# Mutating a minibinder against a FilR1 middle domain protein

The target is the methanogenesis regulatory protein FilR1 middle domain-containing protein from Halobacteria.

Target sequence: MVHEQYERFIETVECADRMSEFLANAADICENAPPGVLGQMNITTAADNDPHAPLNRYLTIVGSEPVDRFRGVTPIVSRVFNESAEAVLGEDTRMELIVDRGVLERSMDAYPNSFERARDLDQFELRVTEENLDFGLLVVDGHGLVSAYDEHNNLTALVDGDASEVVSWVESLYESVRSKSVPIDRLEP

Starting minibinder sequence: SREMYLAAKIENAQTDEELAAALNEAIVYLRAVFLTAPVRKGFKFTTSDKEAKVQQLIDFFKENGLTDVANLVAEQFKQAKALKNQ

All structures here are computer models, and every effect on binding is predicted from them rather than measured.

1. The binder mutant R40K/Q76T ranks better than the starting design. On helix 2, R40 hydrogen-bonds to the target backbone at E31 and A33, while lysine keeps only the bond to A33. On helix 4, threonine rests against target F9 as glutamine did. Elsewhere, binder I27 gains target Q5, and binder V73 and L83 lose target F9 and V2, respectively. These contacts don't explain the gain, and neither mutation can be credited alone. Both carry forward in the incumbent, the best design so far and the parent of each new mutant.

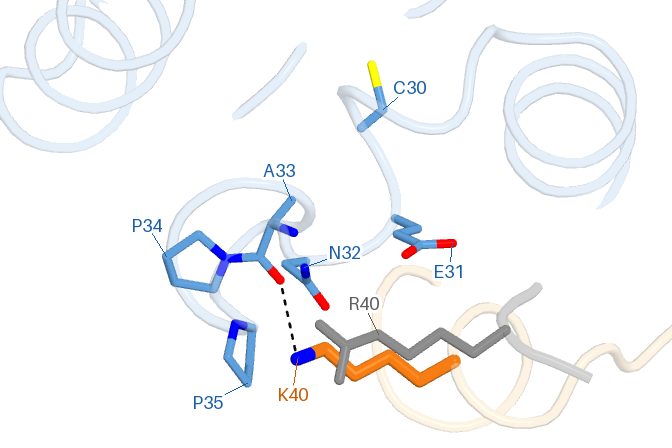
R40K beside target E31 and A33, with the old side chain in gray, the new one in orange and target residues in blue. The close-ups each come from a single predicted structure, whose polar contacts are dashed; the description keeps to bonds found in a majority of the models.

2. K50P leaves predicted affinity about the same. The helix 3 lysine lies against target I10 and E14, and proline reaches only I10. The contact with E14 appears to be dispensable, but with nothing gained, the incumbent keeps K50.

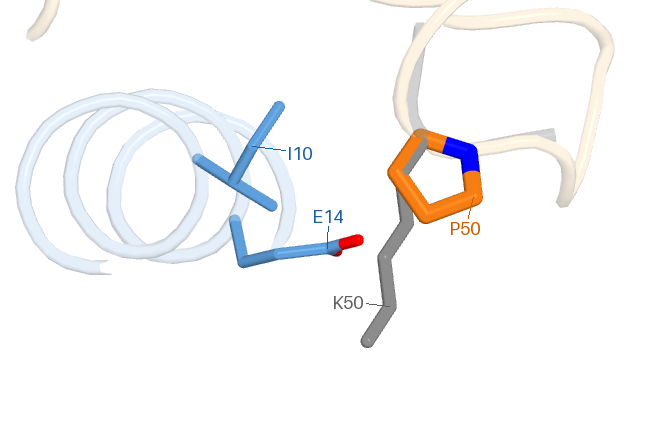
K50P with target I10 and E14.

3. With K53Y, predicted affinity is lower, and the mutation is dropped. K53, on helix 3, touches target V13 and E14 and forms salt bridges with E14 and D17. Tyrosine retains only V13, while binder K50 picks up a bridge to target E14. The lost bridges are one possible cause, but a rigid aromatic ring may simply suit this site less well than a flexible, charged side chain.

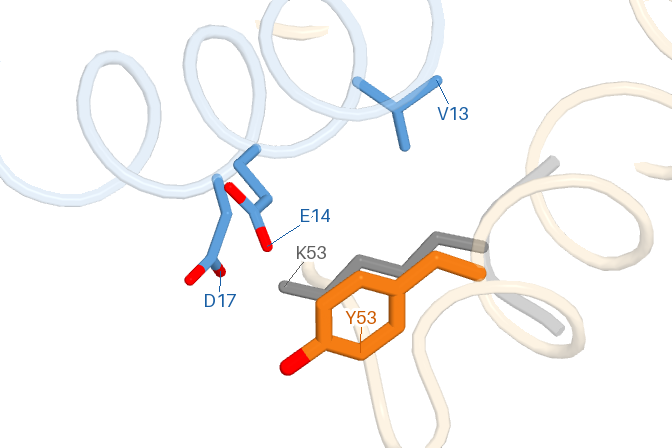
K53Y with target V13, E14 and D17.

4. I27F/K50Y ranks far worse than the incumbent. Before the change, I27 on helix 2 nestles among target Q5, R8 and F9, and K50 meets target I10 and E14. The mutant cannot be placed reliably on the target, so there are no new contacts to read. Crowding by either added ring is plausible, though their effects cannot be separated.

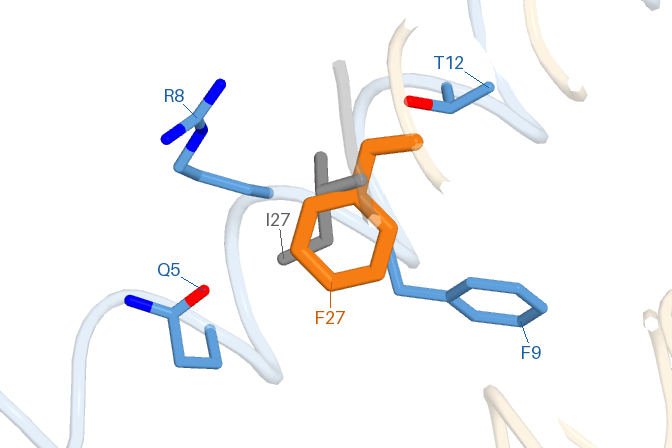
I27F with target Q5, R8, F9 and T12.

5. R31E/E51K, a pair of charge reversals, ranks worse. R31 on helix 2 touches target T12 and hydrogen-bonds to the target backbone at G39 and M41. Glutamate, which cannot donate to backbone carbonyls, keeps only T12. On helix 3, E51 hydrogen-bonds to target Y6, whereas lysine finds no lasting partner. Binder T36 also loses target P35, and binder F43 loses its backbone bond to target S20. The missing hydrogen bonds probably contribute, but either mutation could be responsible.

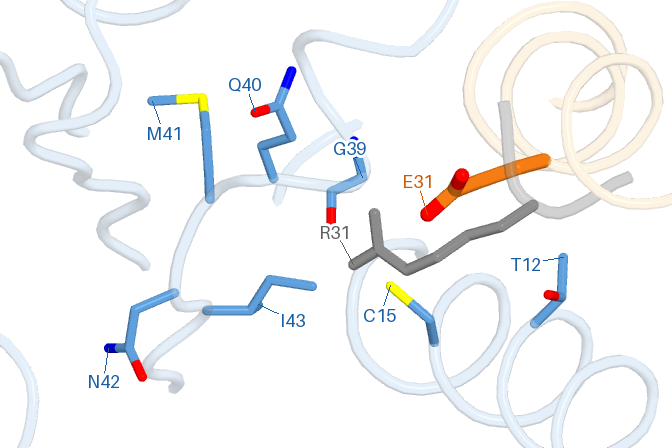
R31E with target T12, G39, M41 and their neighbors.

6. Q56E makes no real difference to the ranking. Neither glutamine nor glutamate holds a contact with the target from this helix 3 position, which likely explains the indifference. Elsewhere, binder N24 settles against target Q5 and binder L35 slips off target L38. The incumbent stays.

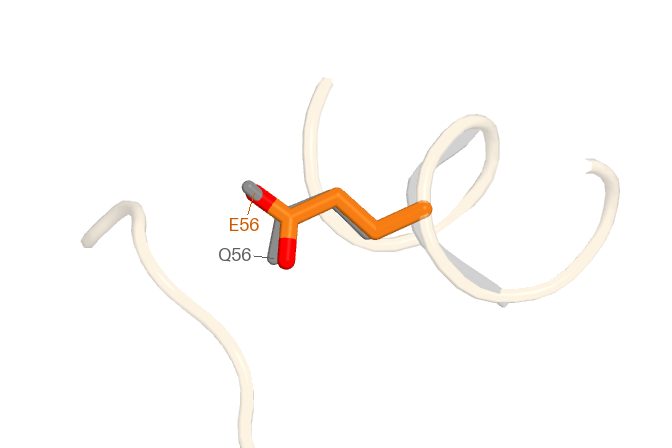
Q56E, with no target residue near enough to be drawn.

7. Predicted affinity is much lower for I27P/V54Y. In the incumbent, I27 on helix 2 and V54 on helix 3 both lean on target F9, with I27 also reaching target Q5 and R8. The mutant yields no trustworthy bound arrangement. Proline lacks the backbone NH that a helix uses for hydrogen bonding and may distort helix 2, while tyrosine may overfill the space beside target F9. Either could account for the drop.

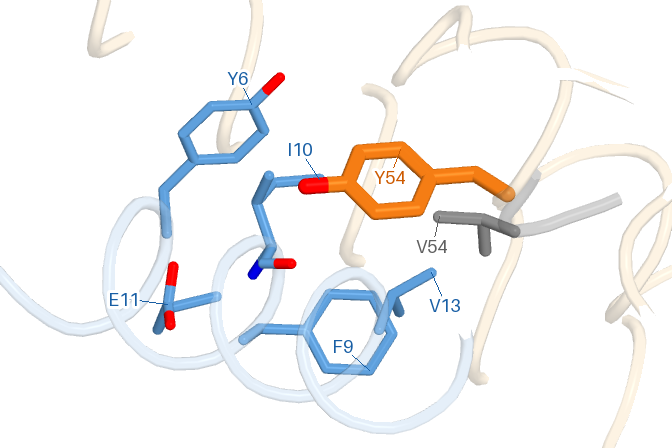
V54Y laid onto the earlier design's pose, near target Y6, F9, I10 and V13.

8. K44M ranks about level with the incumbent and is not kept. This loop lysine only grazes target A24, and methionine lies against target S20 instead. Exchanging one peripheral contact for another seems to count for little.

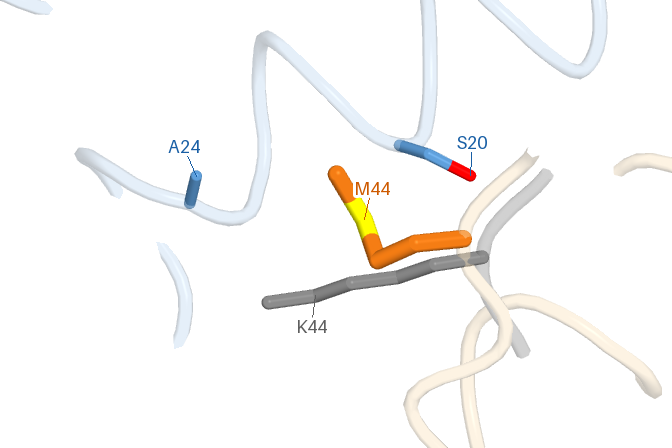
K44M with target S20 and A24.

9. For P38V, predicted affinity is much higher. The helix 2 proline has no persistent contact with the target, but valine fits against target A16, M19 and S20. Nearby, binder R31 adds contacts with target C15 and G39, and binder V39 reaches target C30. Binder T36 loses its hold on target P35, and the backbone bond from binder F43 to target S20 goes too. Valine probably helps by covering a largely nonpolar patch, and removing proline may also let the helix sit more snugly. P38V joins R40K/Q76T in the new incumbent.

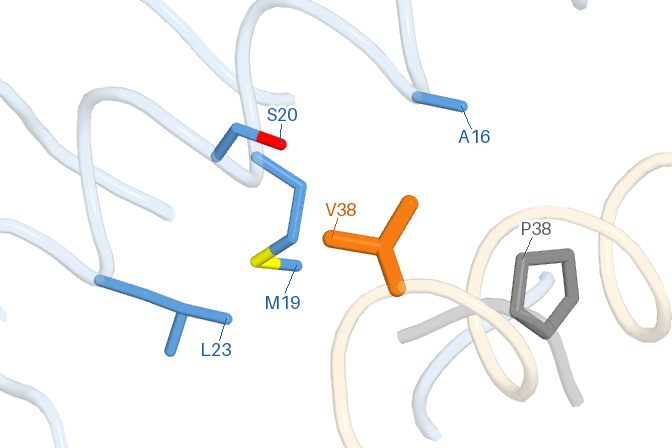
P38V with target A16, M19, S20 and L23.

10. D16E/F45M ranks about the same as this new incumbent. On helix 2, binder D16 just brushes target H3, while the longer glutamate lies against it and forms a hydrogen bond. In the loop, F45 covers target V13, A16 and D17, and methionine keeps V13 and D17. Binder V54 gains target V13 as binder L35 loses target A16. The changes may cancel or may each be minor, and neither mutation is adopted.

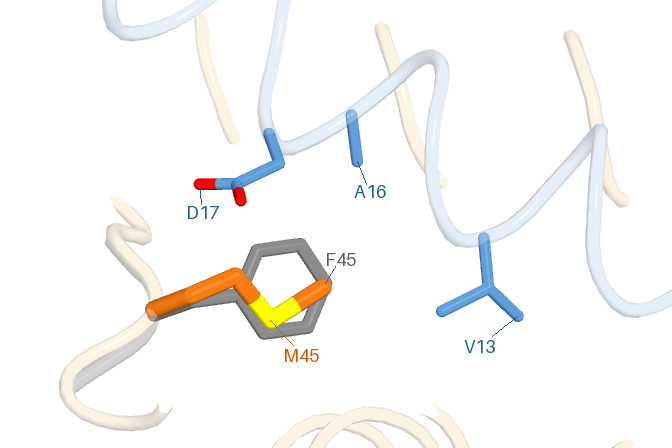
F45M with target V13, A16 and D17.

11. K53E leaves predicted affinity essentially unchanged. Glutamate still touches target V13, but it gives up the salt bridges to target E14 and D17 and brings a like charge close to D17. Binder A20 and L83 both gain target V2, which may compensate. Even so, the bridges look dispensable, suggesting that the trouble with K53Y lies more in the ring's bulk or shape than in the lost charge. K53 stays.

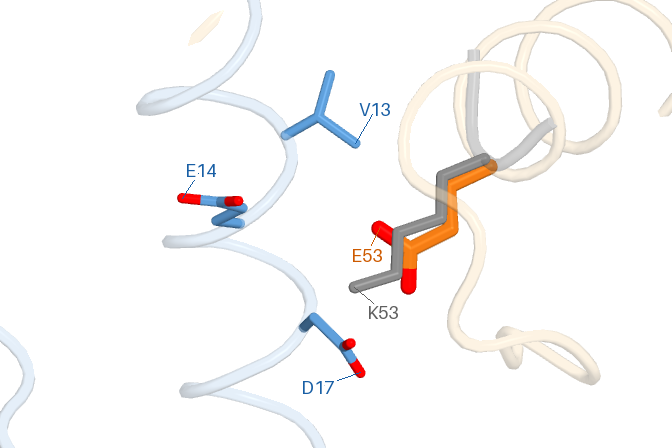
K53E with target V13, E14 and D17.

12. L35S ranks far worse. From helix 2, leucine reaches into a hydrophobic cluster of target C15, A16, M19, L38 and I43. Small, polar serine touches only L38. Since this is the only mutation, the result points strongly to a pocket that needs filling with a sizable nonpolar side chain.

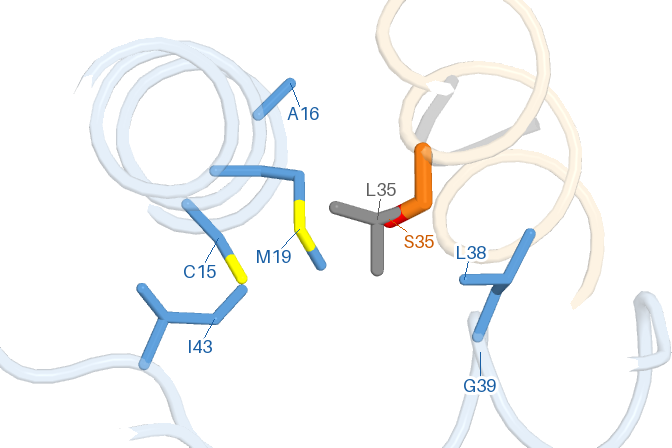
L35S among target C15, A16, M19, L38 and I43.

13. R31N gives a much lower predicted affinity. Arginine stretches along target T12, C15 and G39 and hydrogen-bonds to the backbone of G39 and M41. Asparagine keeps the T12 contact and the G39 bond but loses the rest. Binder N24 also stops resting against target R8, and binder L35 loses target I43. Together with the earlier R31E pair, this suggests that the site rewards arginine's combination of reach and hydrogen-bond donors.

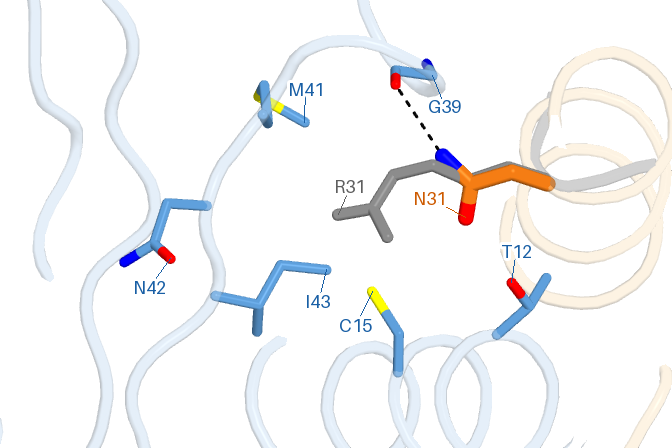
R31N with target T12, C15, G39 and M41.

14. The ranking hardly moves for N24T/F45N. On helix 2, N24 hydrogen-bonds to target Q5 and R8, and threonine holds only Q5. In the loop, asparagine gives up phenylalanine's contacts with target V13 and A16 but stays against D17 and hydrogen-bonds to it. Binder F43 and V54 pick up target A16 and V13, respectively, perhaps covering for the missing ring. Meanwhile, binder R31 loses its packing with target C15 and G39, and binder L35 loses target A16. The incumbent stands.

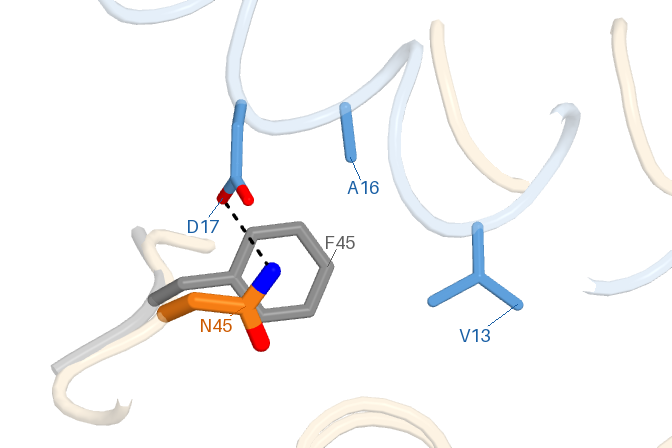
F45N with target V13, A16 and D17.

15. T36F ranks far worse than the incumbent. The helix 2 threonine only skims target P35 and L38, whereas phenylalanine sits against P35. The hydrogen bond from binder K40 moves along the target backbone from A33 to E31. These modest changes don't account for so large a drop, though the ring may be nudging this stretch of helix out of place. A light contact need not mean there is room to grow.

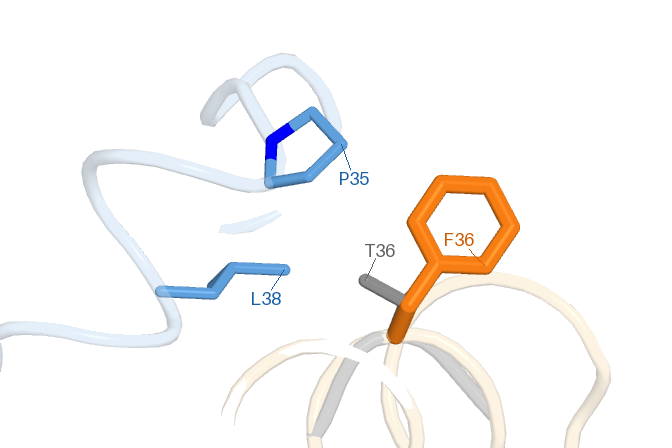
T36F with target P35 and L38.

16. With N24D, predicted affinity holds steady. Aspartate keeps the hydrogen bond to target Q5, lies against that residue, and replaces asparagine's hydrogen bond and packing with target R8 by a salt bridge. The charge pair may only repay the cost of shedding water. N24 is retained.

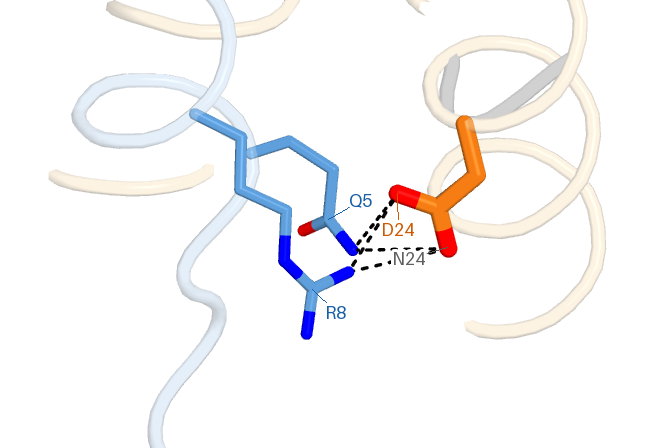
N24D with target Q5 and R8.

17. A32H/F45R has a much lower predicted affinity. Binder A32 on helix 2 sits against target P35, while histidine loses that contact and only grazes target G36 and G39. In the loop, arginine leaves target V13 and A16, keeps D17 and forms a salt bridge with E21. Binder L35 loses target A16, and the packing of binder K53 shifts from target E14 to D17. Mutants carrying methionine or asparagine at binder position 45 are tolerated, which casts suspicion on the histidine, but arginine cannot be cleared.

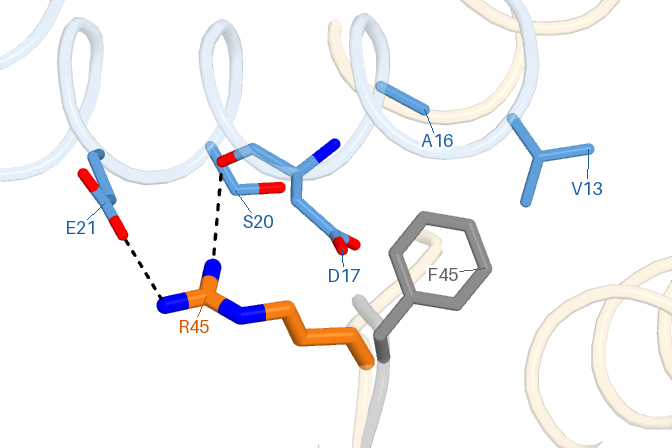
F45R with target V13, A16, D17 and E21.

18. V39I ranks far worse. On helix 2, valine and isoleucine touch the same target residues, M19, L23, C30 and L38, so the contacts offer no explanation. One possibility is that the pocket is already full and an extra methyl group strains the fit.

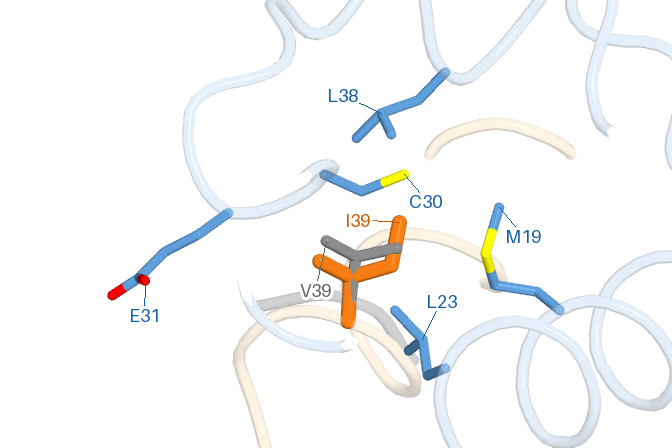
V39I among target M19, L23, C30 and L38.

The best design overall is P38V/R40K/Q76T, which ranks far better than the start and has a confidently modeled interface.

Final sequence: SREMYLAAKIENAQTDEELAAALNEAIVYLRAVFLTAVVKKGFKFTTSDKEAKVQQLIDFFKENGLTDVANLVAETFKQAKALKNQ

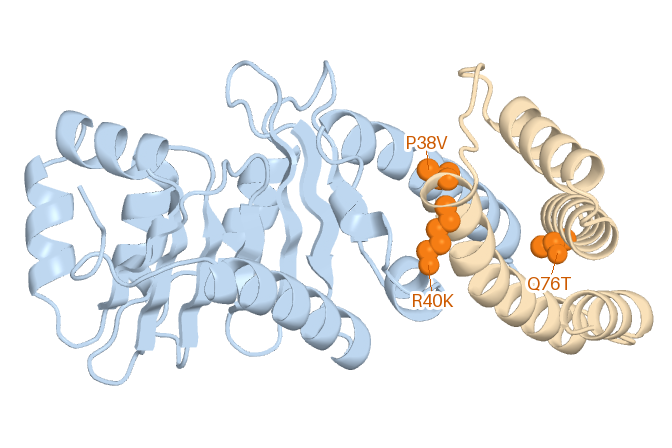
The whole final complex, with the target in pale blue, the binder in pale orange and the side chains of P38V, R40K and Q76T as orange spheres.

Above all, the predictions favor a close nonpolar fit between binder helix 2 and the target surface around A16, M19, L23 and L38. On the binder, that means leucine at 35 and valine at both 38 and 39. They also favor arginine at binder position 31, long enough to hydrogen-bond to the target backbone at G39 and M41.

The rest of the modeled interface follows the target's first helix. Binder I27, F34, V54, T76 and F77 surround target F9, and binder E51 hydrogen-bonds to target Y6. Keeping this arrangement looks prudent, although none of these binder positions is tested alone. Binder positions 24, 44, 45, 50, 53 and 56 each accept at least one substitution, and no mutant that adds a salt bridge ranks better.

The predictions argue against a small polar residue at binder position 35, a shorter one at 31, extra bulk at 36 or 39, and tyrosine at 53. On the weaker evidence of paired mutations, they also discourage phenylalanine or proline at 27 and large rings at 32 or 54. The clearest gain in predicted affinity comes from replacing a helical proline with a compact hydrophobic residue that reaches the target, while leaving its well-fitted neighbors alone.